User: The target is a flavodoxin-like domain-containing protein from Actinomycetaceae, possibly just one domain of it.

Target sequence: MEEGTVLSDLSQPEKRVLVVYNTITGFSKTYASWIHETLGGDLYALDELESAVKANVVDLQTYDLIIYGAGIRMHIMRGFKSFRALLKDADLLGKGKVIVFATGGTPQHPDRDWKSAARTFTRNELARGEYAYFYLEGGVKYEGLNPVEKKLLRIFSKRVQKYRHWGEWAVAVADKIADGYDHTNRESLEPLLDSARIIMERQ

Starting nanobody, numbered sequentially like the target: EVQLVESGGGLVQTGDSLRLSCAASGSLSGFQYLAWFRQAPGKQRELVARVDRDDDTWYADFAKVRFTISRDTAKQTVYLQMSSLRPEDTAVYYCAVLGFIGLYWGQGTQVTVSS

Predicted starting complex, target first:
């Protein structure tokens, strides 16, 4: 048994984590599940969380850390408006308790990671350090998308395959994007998990 | 782009004090937390202390009495004041900034405490 000392076991009863995911293709759920296995706490899909809050089954104020993960559409994390509303209604904005992660189909890259979901956040949120933000490579999956989303993704896929010279990201995925792929990687969570440890520690 | 440069490490004797500094190039506006971590040989990196925008602090148990984290907003610098140093405090000390751009680390500064 691991020596159950403080830093390697963040599931201790005095620290409560809420992990929330919003996904159609499952990549954000995969990461959310791995985070939940590591940190413990509660795990909800966003719509389930909304229902639980409305029914007074969940009180967001009781958590030391809230993590929200979602796929990206047009540089916006899915469902973020609803998630922000939950935080606002619970008076949790500005409290330093929130990590967000976005999943997408391209490799992680320092120059692009923050830009992948840049339209999600307001200027005030960015200036105040409202969220710690991480990009995690997920994949490309066509099942579960509505017809408009499928069409847009297939158009994007054809362009990536034709225009490999757009950059390293295009080269990296061009041969696989037509059929889809899953590039989720549990080790990609280490910076997020380090950040969770910073936030969750309480006196 | 924020770059972090630690300084103030070195070789000291048991019982000595040492102040580590971490200077940021670029703006720290928008951070959630500033933190110090350490990594001793053969061990995992561990959180030593953190401070938030309201100057609320947290310390690991080994640091609660002997170490103080502070910051100077005008200089964009975070400090770790270490006193009553022991050989088990020997480690590379890293400062870190957590915010919208994720988690940024400095290069680390070596602290060696001889008996």
């Amino acid at each position: 048994m691991e020596e159950g000392t403080v830093l390697s076991d963040l599931s201790q009863p005095e620290k409560r984590v809420l992990v929330v995911y919003n996904t159609i293709t499952g990549f954000s759920k995969t990461y959310a599940s791995w985070i939940h296995e590591t940190l413990g706490g509660d795990l909800y899909a966003l719509d389930e969380l909304e229902s639980a809050v409305k029914a007074n089954v969940v009180d967001l104020q009781t958590y030391d850390l809230i993590i929200y993960g979602a796929g990206i559409r047009m540089h916006i994390m899915r469902g973020f408006k609803s998630f922000r509303a939950l935080l606002k209604d619970a008076d949790l904005l500005g409290k330093g308790k929130v990590i967000v992660f976005a999943t997408g189909g391209t490799p992680q890259h320092p120059d692009r990671d923050w830009k992948s979901a840049a339209r999600t956040f307001t200027r005030n949120e960015l200036a105040r350090g409202e969220y710690a933000y991480f990009y995690l490579e997920g994949g490309v999956k066509y099942e579960g998308l509505n017809p408009v989303e499928k069409k847009l993704l297939r158009i994007f896929s054809k362009r990536v395959q034709k225009y490999r010279h757009w950059g390293e990201w295009a080269v990296a995925v061009a041969d696989k994007i037509a059929d889809g792929y899953d590039h989720t990687n549990r080790e990609s969570l280490e910076p997020l998990l380090d950040s969770a440890r910073i936030i969750m520690e309480r006196q | 782009e924020v770059q972090l440069v630690e300084s103030g490490g070195g070789l000291v004797q048991t019982g000595d004090s040492l102040r580590l500094s971490c200077a940021a190039s670029g703006s720290l506006s928008g951070f959630q937390y500033l933190a110090w971590f350490r990594q001793a040989p053969g061990k995992q990196r561990e959180l030593v202390a953190r401070v938030d925008r309201d100057d609320d602090t947290w310390y690991a148990d080994f640091a609660k009495v002997r170490f103080t984290i502070s910051r100077d907003t005008a200089k964009q610098t975070v400090y770790l004041q270490m006193s009553s140093l022991r050989p088990e405090d020997t480690a590379v000390y890293y400062c870190a900034v957590l915010g919208f751009i994720g988690l940024y680390w400095g290069q680390g500064t070596q602290v060696t405490v001889s008996s």

All structures and outcomes here come from computer prediction, and none is measured in a lab.

What does F31P+G102Y do to the nanobody?

Model: F31, in CDR1, only grazes target R128 and G129, while G102, in CDR3, makes a backbone hydrogen bond with target Y133. The pair is predicted to be very damaging. P31 has no stable contact, and Y102 bonds to the backbone of target P110 in place of Y133. Proline and the loss of glycine both restrict a loop's shape, so either could be responsible. The starting design remains the running best.

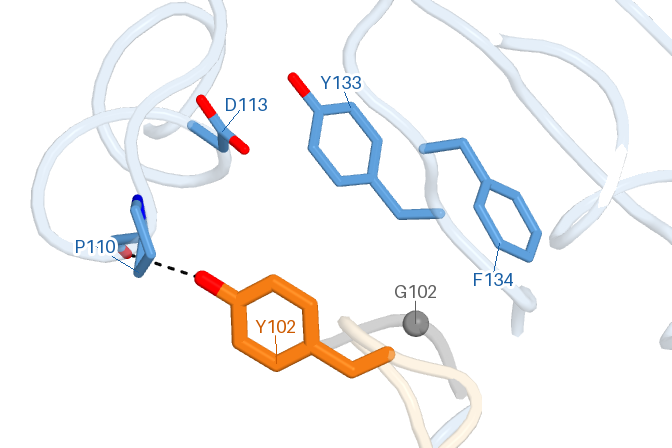
G102Y near target P110, D113, Y133 and F134, with the old side chain gray, the new one orange and target residues blue. The close-ups each come from a single predicted structure, whose polar contacts are dashed; the text follows the consensus of the predictions, so the two can differ.

User: How does L98F fare?

Model: L98, in CDR3, nestles against target A132, S195, I198 and I199, where a strand meets a helix. Predicted affinity falls sharply, and the variant has no reliable placement on the target. Phenylalanine is hydrophobic too, but its rigid ring is probably too large for this space. L98 stays.

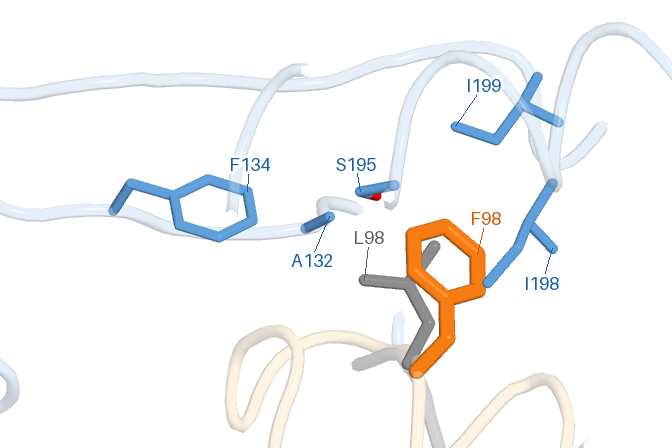
L98F with target A132, F134, S195, I198 and I199.

User: And L98Y+G99Y?

Model: L98 fills that same niche, and its neighbour G99 lightly touches target Y131, A132 and Y133. This variant is expected to be a much weaker binder, with no dependable binding position. Crowding at 98 would fit the L98F result, though the tyrosine at 99 may also interfere. Neither swap is kept.

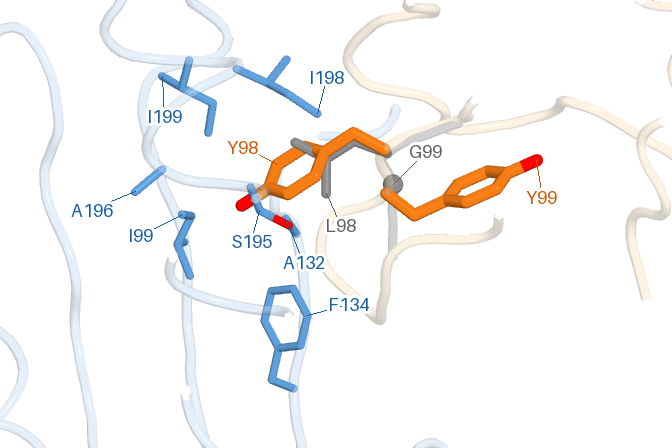
L98Y+G99Y laid onto the earlier design's pose, near target A132, F134, S195, I198 and I199.

User: What happens with Q32R?

Model: Q32, in CDR1, hydrogen-bonds to the backbone of target V98 and E130 and rests against Y131 and A132. The swap is predicted to improve binding. R32 bonds to the backbone of target G94 and R128, and binder R53 now leans on R128, although binder G102 loses its bond to target Y133. Arginine's reach and hydrogen-bond donors likely suit the backbone carbonyls of this region. The variant becomes the running best.

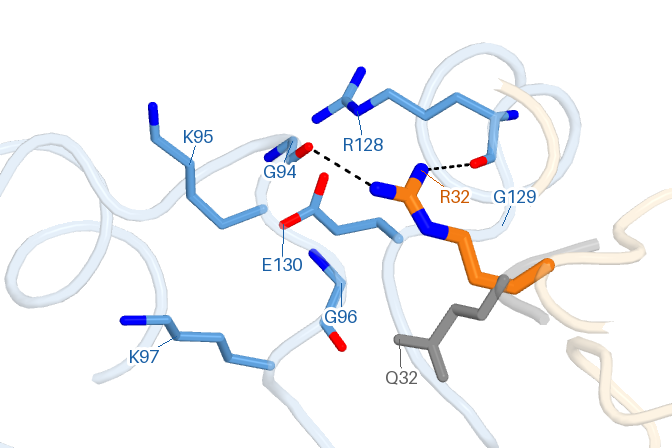
Q32R among target G94, K95, G96, R128, G129 and E130.

User: What about Y59R?

Model: Y59, in CDR2, has no consistent contact with the target. The swap is predicted to be tolerated, with little change either way. R59 only brushes target Q203, probably too peripheral a contact to matter. The running best is unchanged.

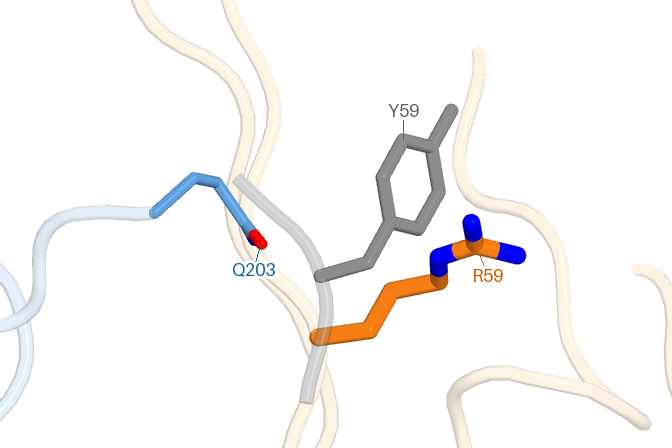
Y59R beside target Q203.

User: How does R50K compare?

Model: R50, in CDR2, bonds to the backbone of target I198 and E201 and lies against I198, close to the like charge of target R202. The modelled interaction gets weaker. K50 keeps those bonds, but binder Y33 loses its bonds to target G96 and R202, and binder A35 leaves I198. Binder R32 and G102 gain bonds to the target's backbone. The loss may come from this wider rearrangement, since the contacts at 50 alone don't explain it. The swap is dropped.

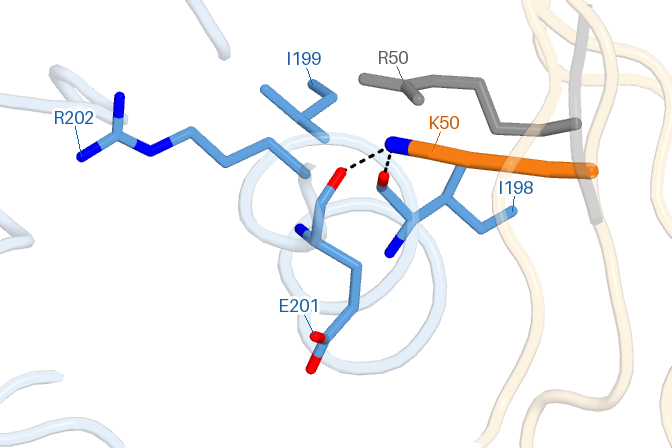
R50K with target I198, I199, E201 and R202.

User: What is the effect of L103Y?

Model: L103, in CDR3, rests on target D194 in the C-terminal helix. The swap is predicted to impair binding severely, and no trustworthy arrangement of the complex emerges. A long aromatic side chain may not fit against the helix, or may distort CDR3. L103 is retained.

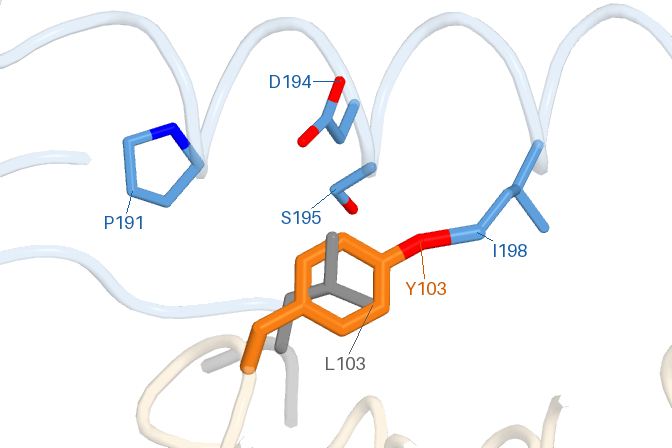
L103Y near target P191, D194, S195 and I198.

User: And G30R+R50K?

Model: G30, in CDR1, skims target L126, A127 and G129, while R50 bonds to the backbone of target I198 and E201. Predicted affinity falls. R30 makes only glancing contact, and K50 keeps the backbone bonds. As with R50K alone, binder Y33 lets go of target G96 and binder A35 of I198, so the lysine may account for the decline. Neither swap carries forward.

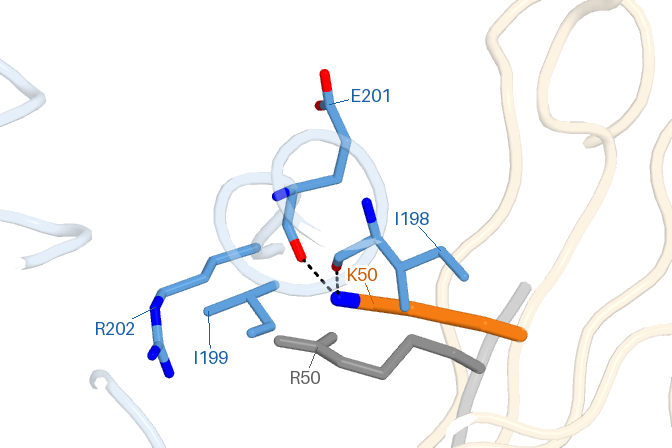
R50K, from G30R+R50K, beside target I198, I199, E201 and R202.

User: What does Y59F do?

Model: Y59 has no lasting hold on the target. Predicted affinity stays about level. F59 just reaches target Q203, which suggests the tyrosine's hydroxyl contributes little. The running best still carries only Q32R.

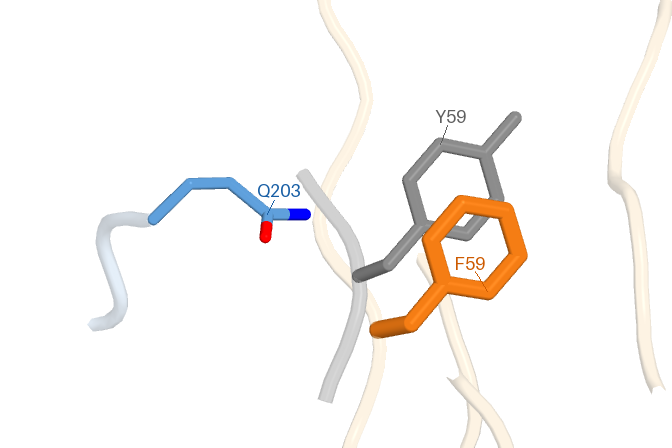
Y59F beside target Q203.

User: How about F100L+G102F?

Model: F100, in CDR3, lies against target W114, F121, L126 and Y133, and its backbone bonds to that of Y133. G102 now only grazes target Y133 and F134. The modelled interaction gets far weaker. L100 shifts to target A127 and G129 and loses the backbone bond, while F102 takes a place on W114. Binder Y33 also loses its bonds to target G96 and R202, despite new contacts elsewhere. CDR3 seems displaced from the target strand, but either swap could cause that. Both are discarded.

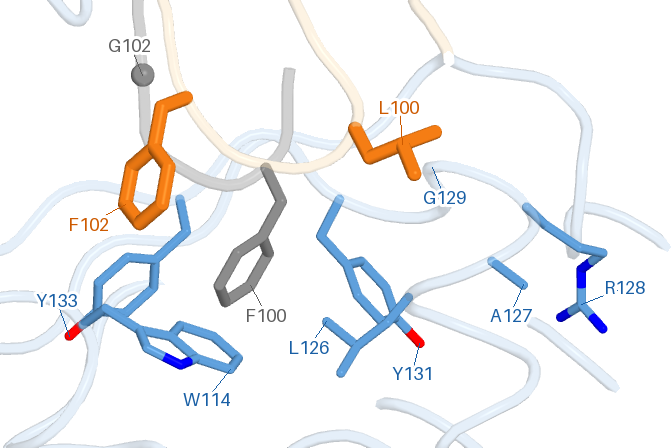
F100L+G102F with target W114, L126, A127, G129, Y131 and Y133.

User: What comes of L98Y+F100L?

Model: L98 sits between target A132 and the helix bearing I198, and F100 covers the hydrophobic patch around target F121 and L126. The combination is predicted to be highly damaging, leaving the nanobody without a credible docking position. This fits the other variants with a ring at 98, though F100L's share is unknown. The running best stands.

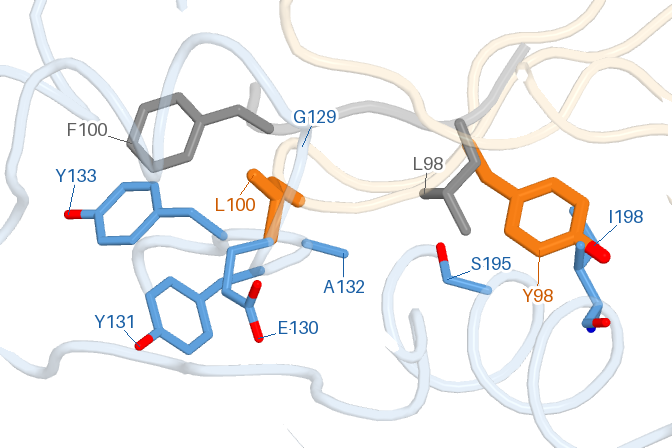
L98Y+F100L laid onto the earlier design's pose, near target Y131, A132, Y133, S195 and I198.

User: And G30R+I101P?

Model: G30 lightly touches the target around A127, and I101, in CDR3, has only slight contact with target Y133. The variant is expected to be a weaker binder. R30 still hardly engages. P101 rests on target W114, but binder F100 loses its backbone bond to Y133, and binder Y33 its bond to target R202. Proline may bend the neighbouring backbone out of line, although G30R could contribute. Neither is adopted.

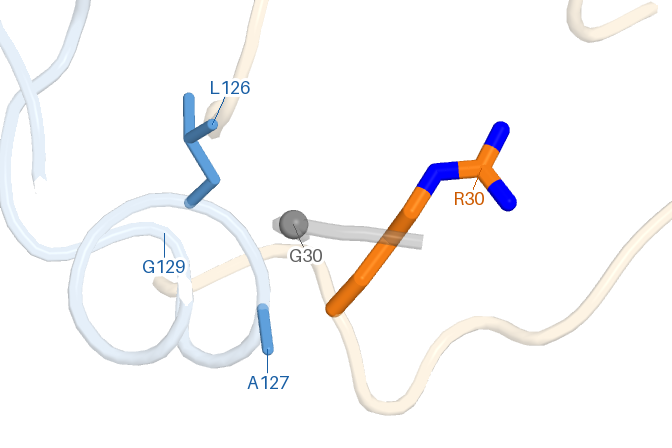
G30R, from G30R+I101P, near target L126, A127 and G129.

User: What does L98F do now that R32 is present?

Model: L98 still contacts target A132, S195, I198 and I199. Once more predicted affinity drops steeply, and the placement is unreliable. R32 apparently cannot compensate for a ring in this tight space, so the leucine stays.

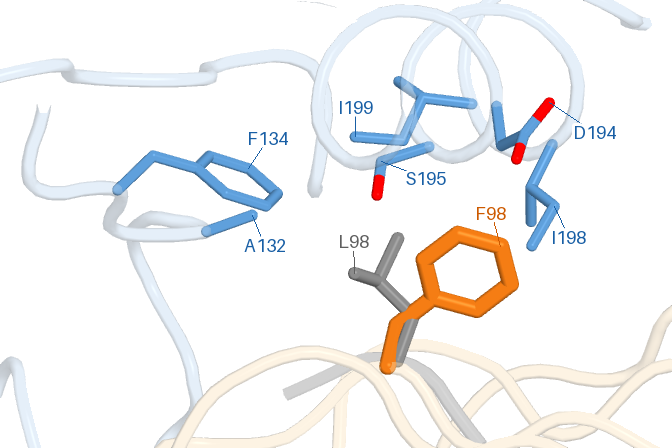
L98F laid onto the earlier design's pose, with target A132, F134, S195, I198 and I199.

User: How does F100V+I101M fare?

Model: F100 spans target W114, F121, L126 and Y133, while I101 scarcely meets Y133. The pair is predicted to be advantageous. V100 contacts target F121, L126 and G129 and preserves the backbone bond to Y133, while M101 settles against target D113 and W114. The two seem to share the patch: valine suits a strand-like backbone, and flexible methionine reaches the tryptophan. Neither can be credited alone, and both join Q32R in the running best.

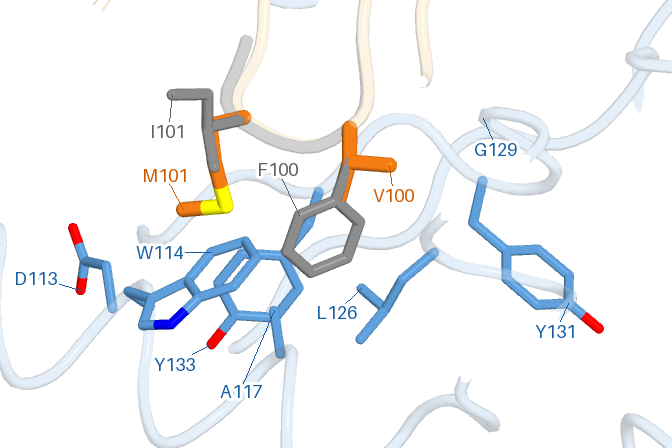
F100V+I101M with target D113, W114, A117, L126, G129 and Y133.

User: What about Y33H+T57D?

Model: Y33, in CDR1, bonds to the backbone of target G96 and lies against I198 and I199. The backbone of T57, in CDR2, bonds to target Q203. The swaps are predicted to be tolerated, with no clear gain. H33 keeps the isoleucine contacts but not the G96 bond, and D57 only brushes Q203. Binder D56 gains a salt bridge to target R202, and binder R53 a bond to the backbone of target R128, perhaps offsetting the losses. The running best does not change.

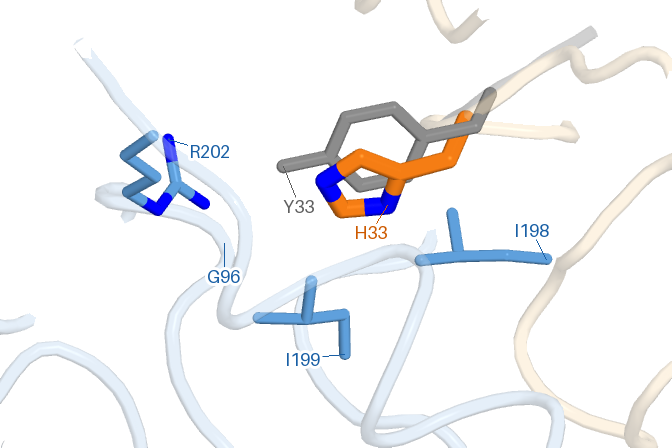
Y33H, from Y33H+T57D, with target G96, I198, I199 and R202.

User: And R50G+Y59R?

Model: R50 bonds to the backbone of target I198 and E201 but sits near the positive target R202, and Y59 just grazes target Q203. The modelled interaction gets stronger. G50 has no stable contact, and R59 only skims target E201. However, binder Y33 now presses on target R202, and framework F37 and L47 on target D194 and E201, respectively. Removing a long, positive side chain may ease repulsion and let the helix settle closer, which lysine would not do. Y59R changed little in an earlier background, pointing toward R50G without isolating it. Both are kept.

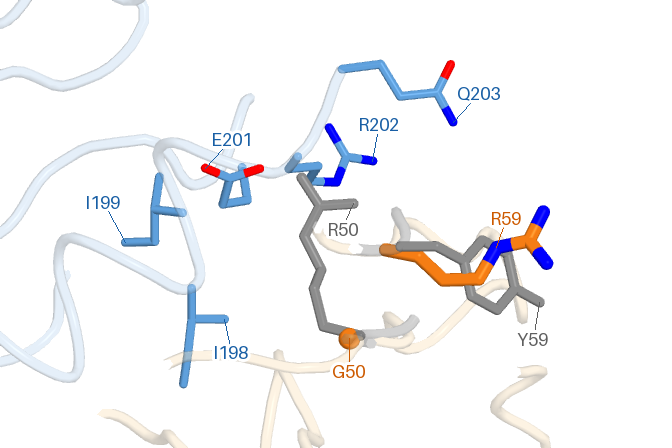
R50G+Y59R with target I198, I199, E201, R202 and Q203.

User: Which design is best overall?

Model: The one carrying Q32R+R50G+Y59R+F100V+I101M. It is expected to be a much stronger binder than the start, and its interface is predicted with confidence.

Final sequence: EVQLVESGGGLVQTGDSLRLSCAASGSLSGFRYLAWFRQAPGKQRELVAGVDRDDDTWRADFAKVRFTISRDTAKQTVYLQMSSLRPEDTAVYYCAVLGVMGLYWGQGTQVTVSS

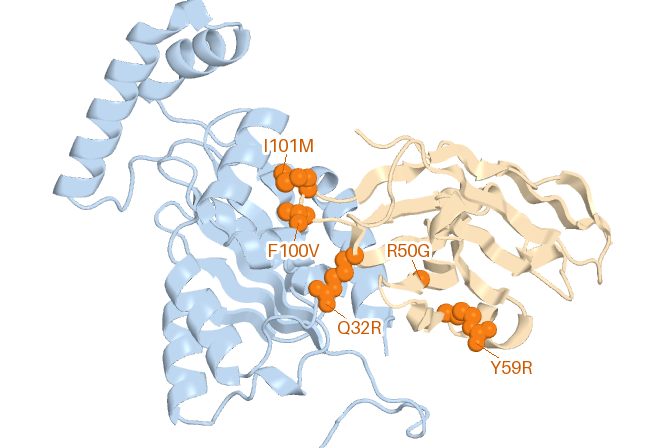
The whole final complex, with the target pale blue, the binder pale orange and side chains that differ from the start as orange spheres.

User: What does this target want from a binder?

Model: The predictions favor a snug, largely hydrophobic fit against the target's C-terminal helix and adjacent strand. Binder L98 fills the space by target A132, S195 and I199, while binder Y33, A35, F37 and L47 surround target I198. Binder V100 and M101 cover target F121, L126 and W114, with the backbone at 100 bonded to target Y133.

Around that core, they favor a long hydrogen-bond donor, binder R32, reaching the backbone of target G94 and R128. The final model also has salt bridges from binder R45 to target D194 and from binder D52 to target R202, though no swap tests them. Glycine at binder 50 is favored in combination with R59, and position 59 otherwise looks permissive.

They argue against aromatic rings at binder 98, tyrosine at 103 and lysine at 50. Bulky residues at 99 or 102, leucine at 100, proline at 31 or 101 and arginine at 30 also warrant caution, though each appears only alongside another swap.